# Mutating the loops of a nanobody against a DUF7683 domain

A methionine, flanked by a tyrosine and a valine, marked the site studied here. It lay in a loop beside strands and acidic residues of a DUF7683 domain-containing protein from Bacteroidota. All structures and binding outcomes were computed, and none was tested experimentally.

Target sequence: METEVQRLISWFDKETDSLISEYNIEVLISLDELKTIFDPYPDDPLMYMVYDISPEIGVSLNKYFPFSFDFEKYSYQLDCFTAGT

Starting nanobody: QVQLVESGGSLVQPGGSLRLSCAASGRTIYNYGMGWFRQAPGKEREFVAAISQGRGRTNYADSAKGRFTLSRDNTKNTVYLQMNSLKPDDTAVYYCAAFRPGLRYLTEEDVEYWGQGTQVTVSS

Here is the predicted structure of the unmutated complex.
């Protein structure tokens, strides 16, 4: 039984490492599509771990939904959190 | 498999400072929430501080806020707990913890790997 989760893009200020914001993408892209883009770790088949978003990955994500990346200012990561337990 | 080794526990006077280290091996700590718990004699183990996976978000127990600072060095695969303004009530064995992935709130039941503990004693 799979735990209900929410997947998000989180981004952080490169100079301060402070969290700037989160963007929930659960309804915008499926896990199967994410697996194609990120190539998950072998021991993380459900992509519960964190995955950095490089500029190349950002281009791939933009094929599924619009999002304004600014890799000069921010570091981006894909997060996965439990939805309510 | 992740192994966690704490160090830095010592005897200090009230008002003193200590920095605890937790070195991890087997897997990068970037993929785990990491934290510290402590257990005083005759008491249940309690949460002290944690940082979520990735770049992370820090969270502190009320007893630690303003005095303790958790930090992480991914290049050394190590987490630190800087403890300032120590009080006798801070006397405990401090345990490093790695949490299973995908958790927004980090509790003891979510810990996947524990260290062996390091003793901190605050006494005059």
């Amino acid at each position: 039984m799979e735990t209900e989760v929410q997947r998000l893009i989180s981004w952080f200020d490169k100079e301060t490492d402070s969290l700037i914001s989160e963007y929930n993408i659960e309804v915008l892209i499926s896990l199967d599509e994410l697996k194609t883009i990120f190539d998950p770790y072998p021991d993380d088949p459900l992509m519960y771990m964190v995955y950095d978003i490089s500029p190349e990955i950002g281009v791939s994500l933009n094929k599924y939904f619009p999002f304004s990346f600014d890799f000069e200012k921010y570091s981006y990561q894909l997060d996965c959190f439990t939805a309510g337990t | 498999q992740v192994q966690l080794v704490e160090s830095g526990g010592s005897l200090v006077q009230p008002g003193g400072s200590l920095r605890l280290s937790c070195a991890a091996s087997g897997r990068t700590i970037y993929n785990y929430g990491m934290g510290w718990f402590r257990q005083a004699p005759g008491k249940e183990r309690e949460f002290v501080a944690a940082i979520s996976q990735g770049r992370g978000r820090t969270n502190y127990a009320d007893s630690a806020k303003g005095r303790f600072t958790l930090s992480r060095d991914n290049t050394k695969n190590t987490v630190y707990l800087q403890m300032n303004s120590l009080k006798p009530d801070d006397t405990a064995v401090y345990y490093c913890a790695a949490f299973r992935p995908g958790l927004r709130y980090l509790t003891e039941e979510d810990v996947e790997y524990w260290g062996q503990g390091t003793q901190v004693t605050v006494s005059s």

Numbering ran sequentially along each chain, without an antibody scheme. In each round a script mutated the incumbent, the best binder so far, and the variant was compared with it.

## P101->S + G102->F

In CDR3, P101 packed on target Y48 and M49, while G102 made a backbone hydrogen bond with target T82. The pair appeared neutral for predicted binding and was not kept. F102 retained that bond and packed on target T3, Y48, C80 and T82, but S101 had no steady contact, so gain and loss may have cancelled.

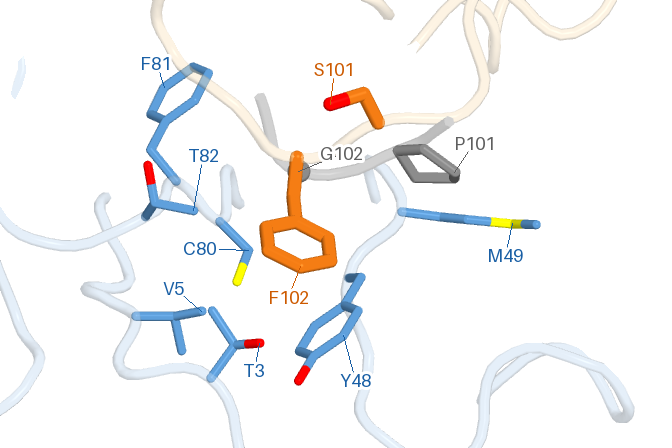
P101->S + G102->F near target Y48, M49 and T82, with old side chains gray, new ones orange and target residues blue. The close-ups each come from a single predicted structure, whose polar contacts are dashed; the description keeps to bonds found in a majority of the models.

## R55->T

R55 in CDR2 packed on target F12 and S75, formed a salt bridge with D17, and hydrogen-bonded to S75 and, through its backbone, Q77. With threonine, engagement was predicted to be impaired. The variant could not be placed reliably, probably because threonine lacked arginine's reach and charge.

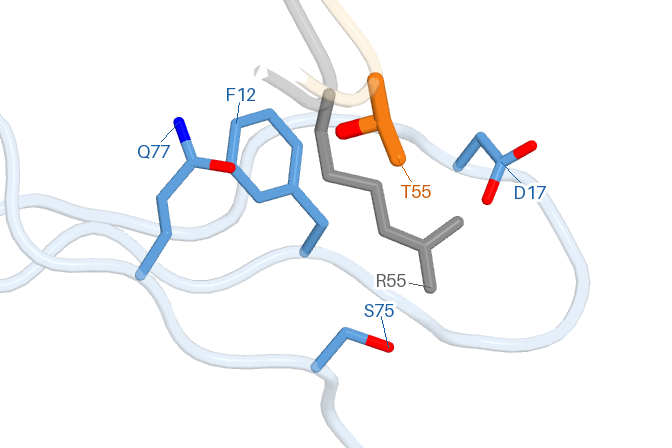
R55->T overlaid on the incumbent's pose, near target F12, D17 and S75.

## P101->D + G102->L

P101 still rested on target Y48 and M49, and G102 bonded to T82. The model expected binding to fall, and offered no dependable pose. Aspartate may have been costly against a largely nonpolar patch, although leucine's share was not isolated.

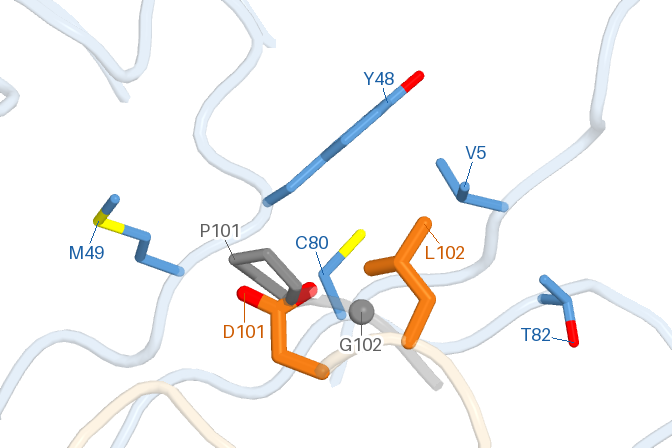
P101->D + G102->L near target Y48, M49 and T82.

## R104->I

R104 in CDR3 formed a salt bridge with target E22 and packed on F81. The isoleucine variant bound worse in prediction, and its placement was uncertain. Isoleucine could offer nonpolar surface but no partner for the glutamate, a likely cause.

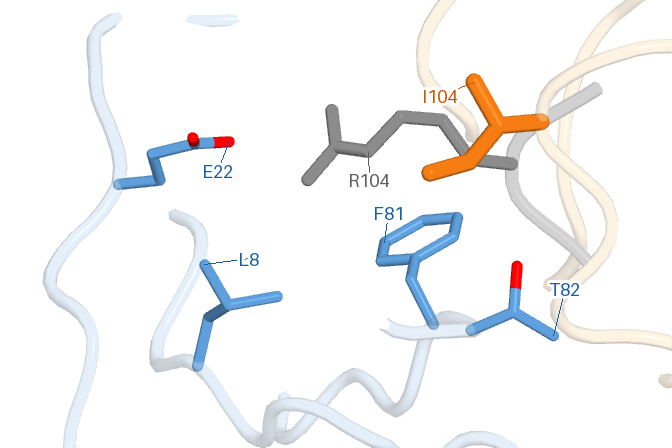
R104->I near target E22 and F81.

## R57->M

R57 in CDR2 hydrogen-bonded to target S10, packed on L19, E22 and F81, and formed salt bridges with E22 and D79. With methionine in place, modelled binding was about the same, and the incumbent stayed. Only packing on L19 remained. The contacts did not explain why so much could be lost so cheaply.

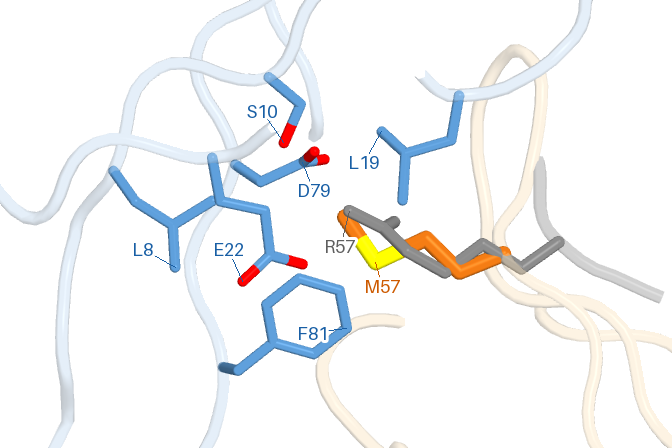
R57->M near target L19, E22 and D79.

## R57->S + R104->Y

Both arginines paired with target E22 and lay against F81. Predicted association was disfavored relative to the incumbent, and no convincing complex emerged. E22 had lost both its positive partners, but replacing R104 alone had already been harmful, so the effect of serine remained unknown.

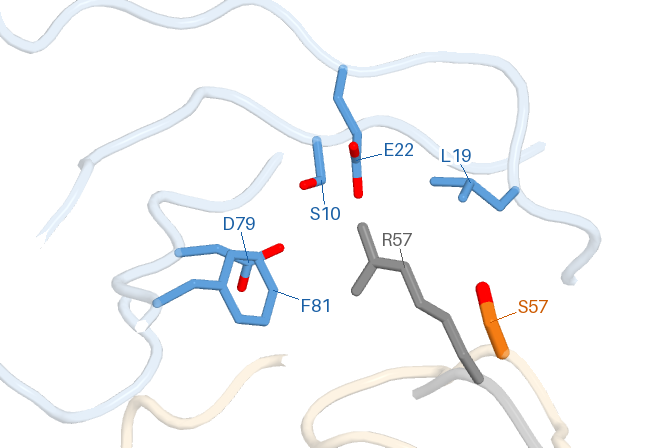
R57->S, from the paired mutation, near target L19, E22 and D79.

## N31->L

N31 in CDR1 packed on target M49. Leucine appeared to boost predicted binding, and this variant became the incumbent. L31 touched target Y41 as well as M49, suggesting that a nonpolar side chain suited this aromatic and sulfur-containing surface better than an amide. The gain came despite binder Q53 losing its hydrogen bond to the target Y48 backbone.

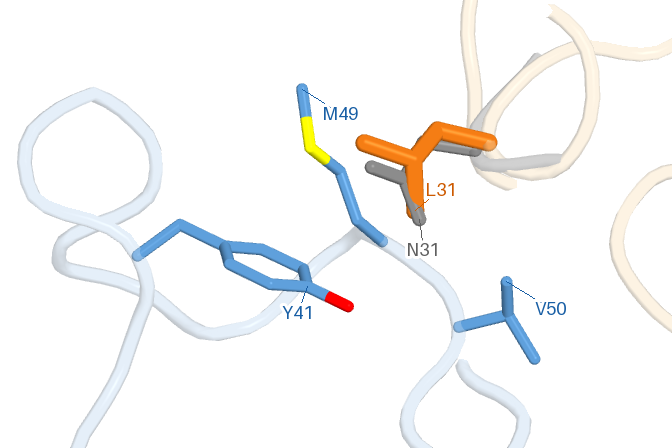
N31->L near target Y41, M49 and V50.

## L31->F

L31 now lay against target Y41 and M49. With phenylalanine, engagement was expected to be impaired. F31 kept those contacts and added target V50, so lost packing was not the explanation. The rigid ring may have fitted less comfortably than leucine.

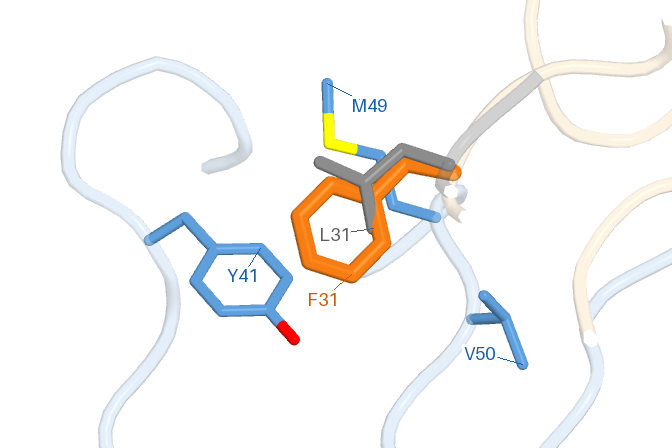
L31->F near target Y41, M49 and V50.

## G54->S + G56->S

In CDR2, G54 grazed target V50 and Q77, and G56 grazed F12. The model expected binding to fall and could not settle on a pose. Glycine permits tight turns and close approach, and either serine might have interfered.

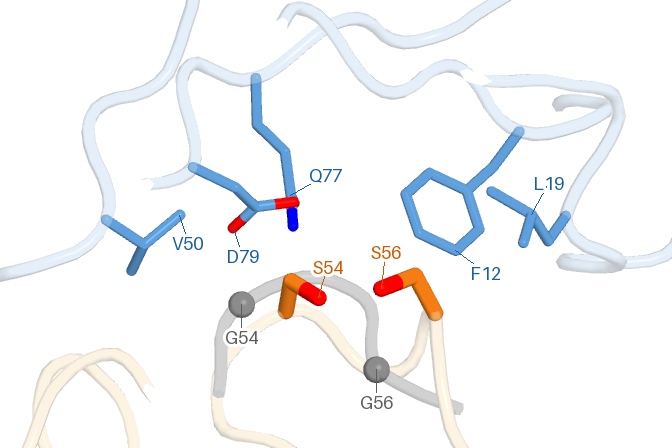
G54->S + G56->S overlaid on the incumbent's pose, near target F12, V50 and Q77.

## Y30->F + R104->V

Y30 in CDR1 packed on target V50 and D52 and hydrogen-bonded to D52, while R104 engaged E22 and F81. The variant bound far worse in prediction, with no trustworthy pose. It removed a hydroxyl and a charge, each facing an acidic residue, and their costs could not be separated.

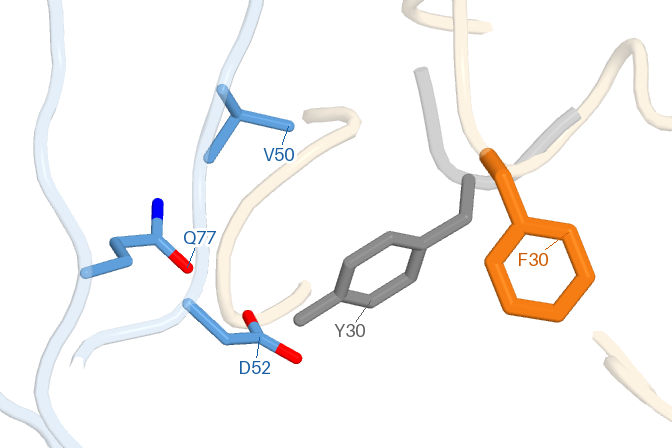
Y30->F, from the paired mutation, overlaid on the incumbent's pose near target V50 and D52.

## G102->M + L103->Q

G102 held its backbone bond with target T82, and L103 only brushed F81 and T82. With both mutations, modelled binding improved, and the pair was carried forward. M102 kept the bond and packed on target Y48, C80, F81 and T82, whereas Q103 merely skimmed F81. Elsewhere, binder Q53 gained a hydrogen bond to target D79, and binder Y30 left target V50. Added packing beside an intact P101 was a plausible cause, but neither mutation was tried alone.

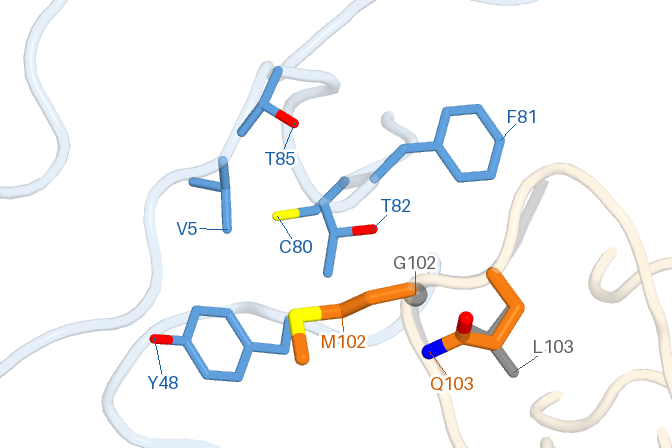
G102->M + L103->Q near target Y48, C80, F81 and T82.

## Y32->S + G56->S

Y32 in CDR1 had no persistent target contact, and G56 lightly touched target F12 and D17. Predicted association was strongly disfavored, and the pose was unresolved. Such sparse contacts explained little; either residue may have supported loop shape.

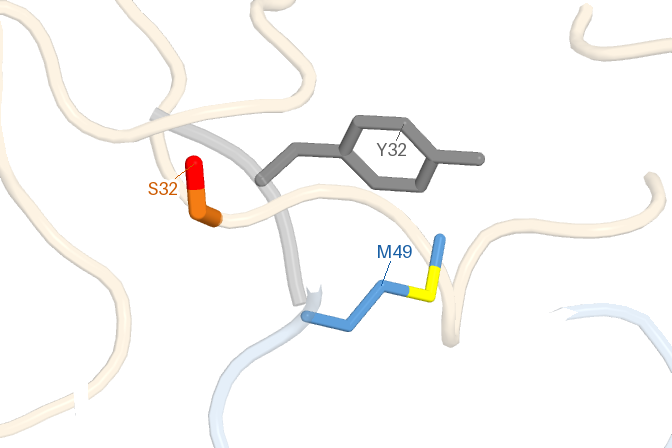
Y32->S, from the paired mutation, overlaid on the incumbent's pose near target M49.

## R55->G

In this incumbent, R55 packed on target F12 and S75, and its backbone bonded to Q77. Glycine appeared to compromise predicted binding severely, leaving no reliable pose. As with threonine, losing the long side chain over F12 was a likely cause.

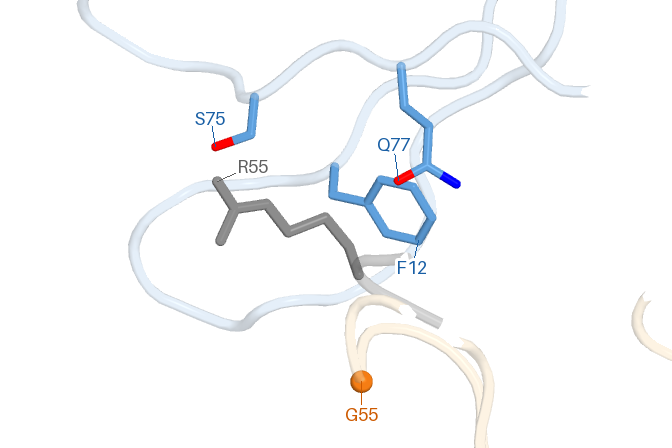
R55->G overlaid on the incumbent's pose, near target F12, S75 and Q77.

## R104->S

R104 still paired with target E22 and rested on F81. With serine, engagement was predicted to be impaired. S104 kept contact with F81 but lost the salt bridge. Since polar and nonpolar replacements had both fared worse, the missing charge seemed the common factor.

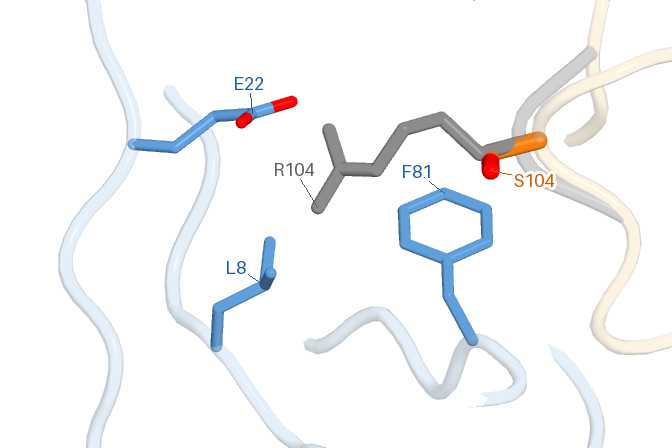
R104->S near target E22 and F81.

## Q53->G

Q53 in CDR2 packed on target V50 and hydrogen-bonded to D79. For glycine, the model expected binding to rise sharply, and the variant became the incumbent. The G53 backbone bonded to target Q77. Binder L31 gained a backbone hydrogen bond with target V50, binder Y32 reached target M49, and binder R57 bonded to target S10, although M102 left target Y48. Removing the side chain probably let CDR1 and CDR2 settle closer to the target.

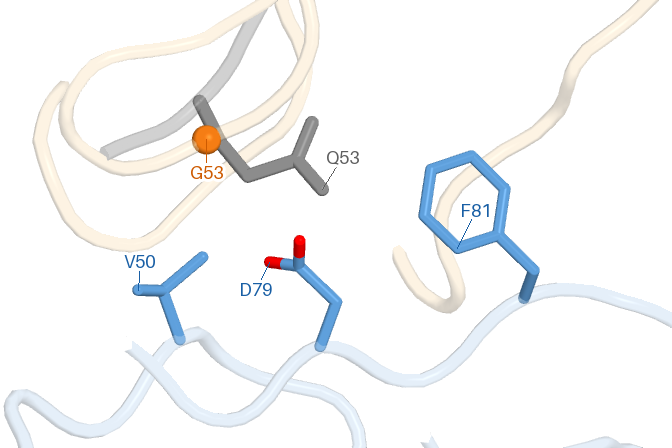
Q53->G near target V50, D79 and F81.

## R27->P

R27 in CDR1 formed a salt bridge with target D43. The proline variant bound far worse in prediction and could not be positioned with confidence. Proline removed the charge and restricted the backbone, and either effect could have been responsible.

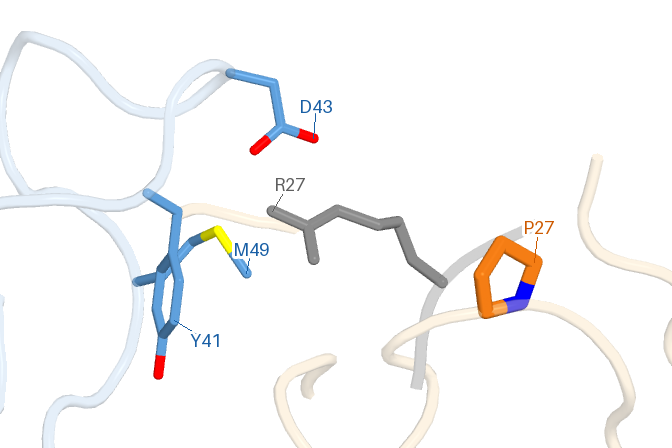
R27->P near target Y41, D43 and M49.

## G56->W

G56 made only glancing contact with target F12 and Q77. With tryptophan in place, modelled binding was far weaker. W56 merely grazed target D17, while binder Y30 lost target D52 and binder L31 lost target Y41. The bulky ring may have distorted the turn and shifted the binder, consistent with the poorer results of both G56->S pairs.

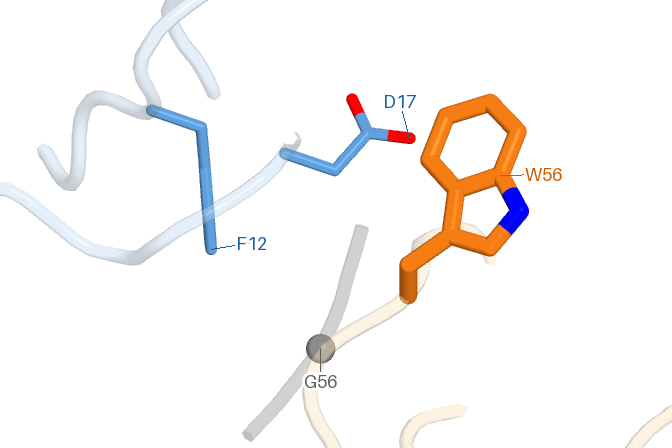
G56->W near target F12 and D17.

## Q103->I

By now, Q103 hydrogen-bonded to and packed on target T82. With isoleucine, predicted association was strongly disfavored relative to the incumbent. I103 only brushed target F81 and T82. Binder P101 and M102 gained packing on target M49 and Y48, respectively, but binder L31, Y32 and R100 lost their links to target V50, M49 and the D43 backbone. The glutamine's hydrogen bond may have helped seat the whole interface.

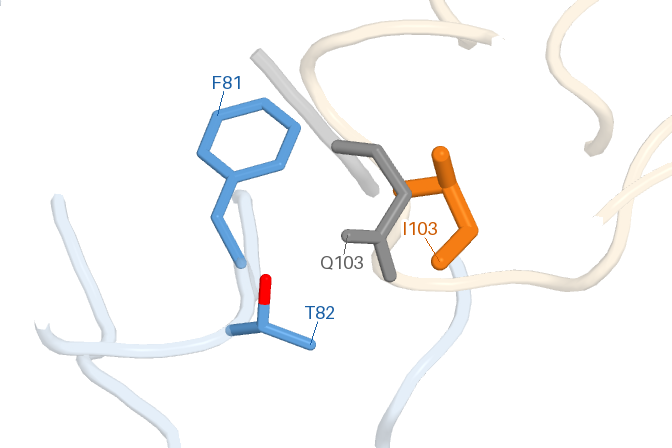
Q103->I near target F81 and T82.

## The resulting design

The best design carried N31->L + Q53->G + G102->M + L103->Q. Its interface was modelled with confidence, and its predicted binding was far better than that of the starting nanobody.

Final sequence: QVQLVESGGSLVQPGGSLRLSCAASGRTIYLYGMGWFRQAPGKEREFVAAISGGRGRTNYADSAKGRFTLSRDNTKNTVYLQMNSLKPDDTAVYYCAAFRPMQRYLTEEDVEYWGQGTQVTVSS

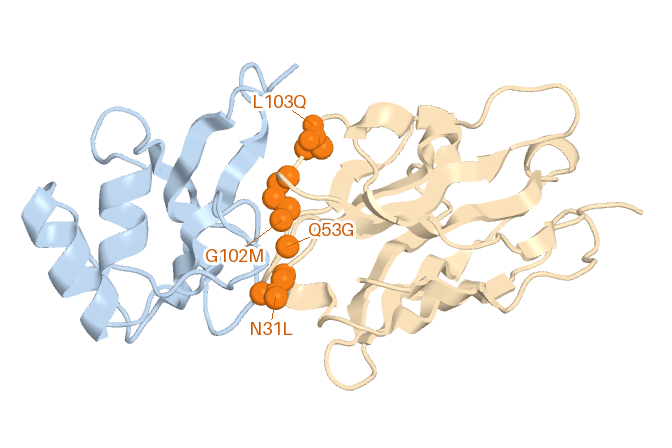
The final complex, with the target pale blue, the binder pale orange and the mutated side chains as orange spheres.

## What the target wanted from a binder

The predictions favored arginine at binder positions 27, 55 and 104, facing target D43, D17 and E22, with R55 also covering target F12. Binder R57 paired with target E22 and D79 but tolerated methionine. Binder R100 and Y30 engaged target D44 and D52, respectively, although neither was tested alone.

Nonpolar surfaces were best met by leucine at position 31, against target Y41 and M49, and by proline at 101, against target V5, Y48 and C80. Methionine at 102, packing on target C80 and F81, was favored together with glutamine at 103, which hydrogen-bonded to target T82. Glycine at 53 appeared to make room for backbone hydrogen bonds to target V50 and Q77, and glycine was also best retained at 56.

The predictions argued against shortening R55, removing the charge at 104, and introducing proline at 27, aromatic bulk at 31 or 56, or isoleucine at 103. Overall, they favored close backbone approach and moderately sized nonpolar side chains, surrounded by arginines reaching the target's acidic residues.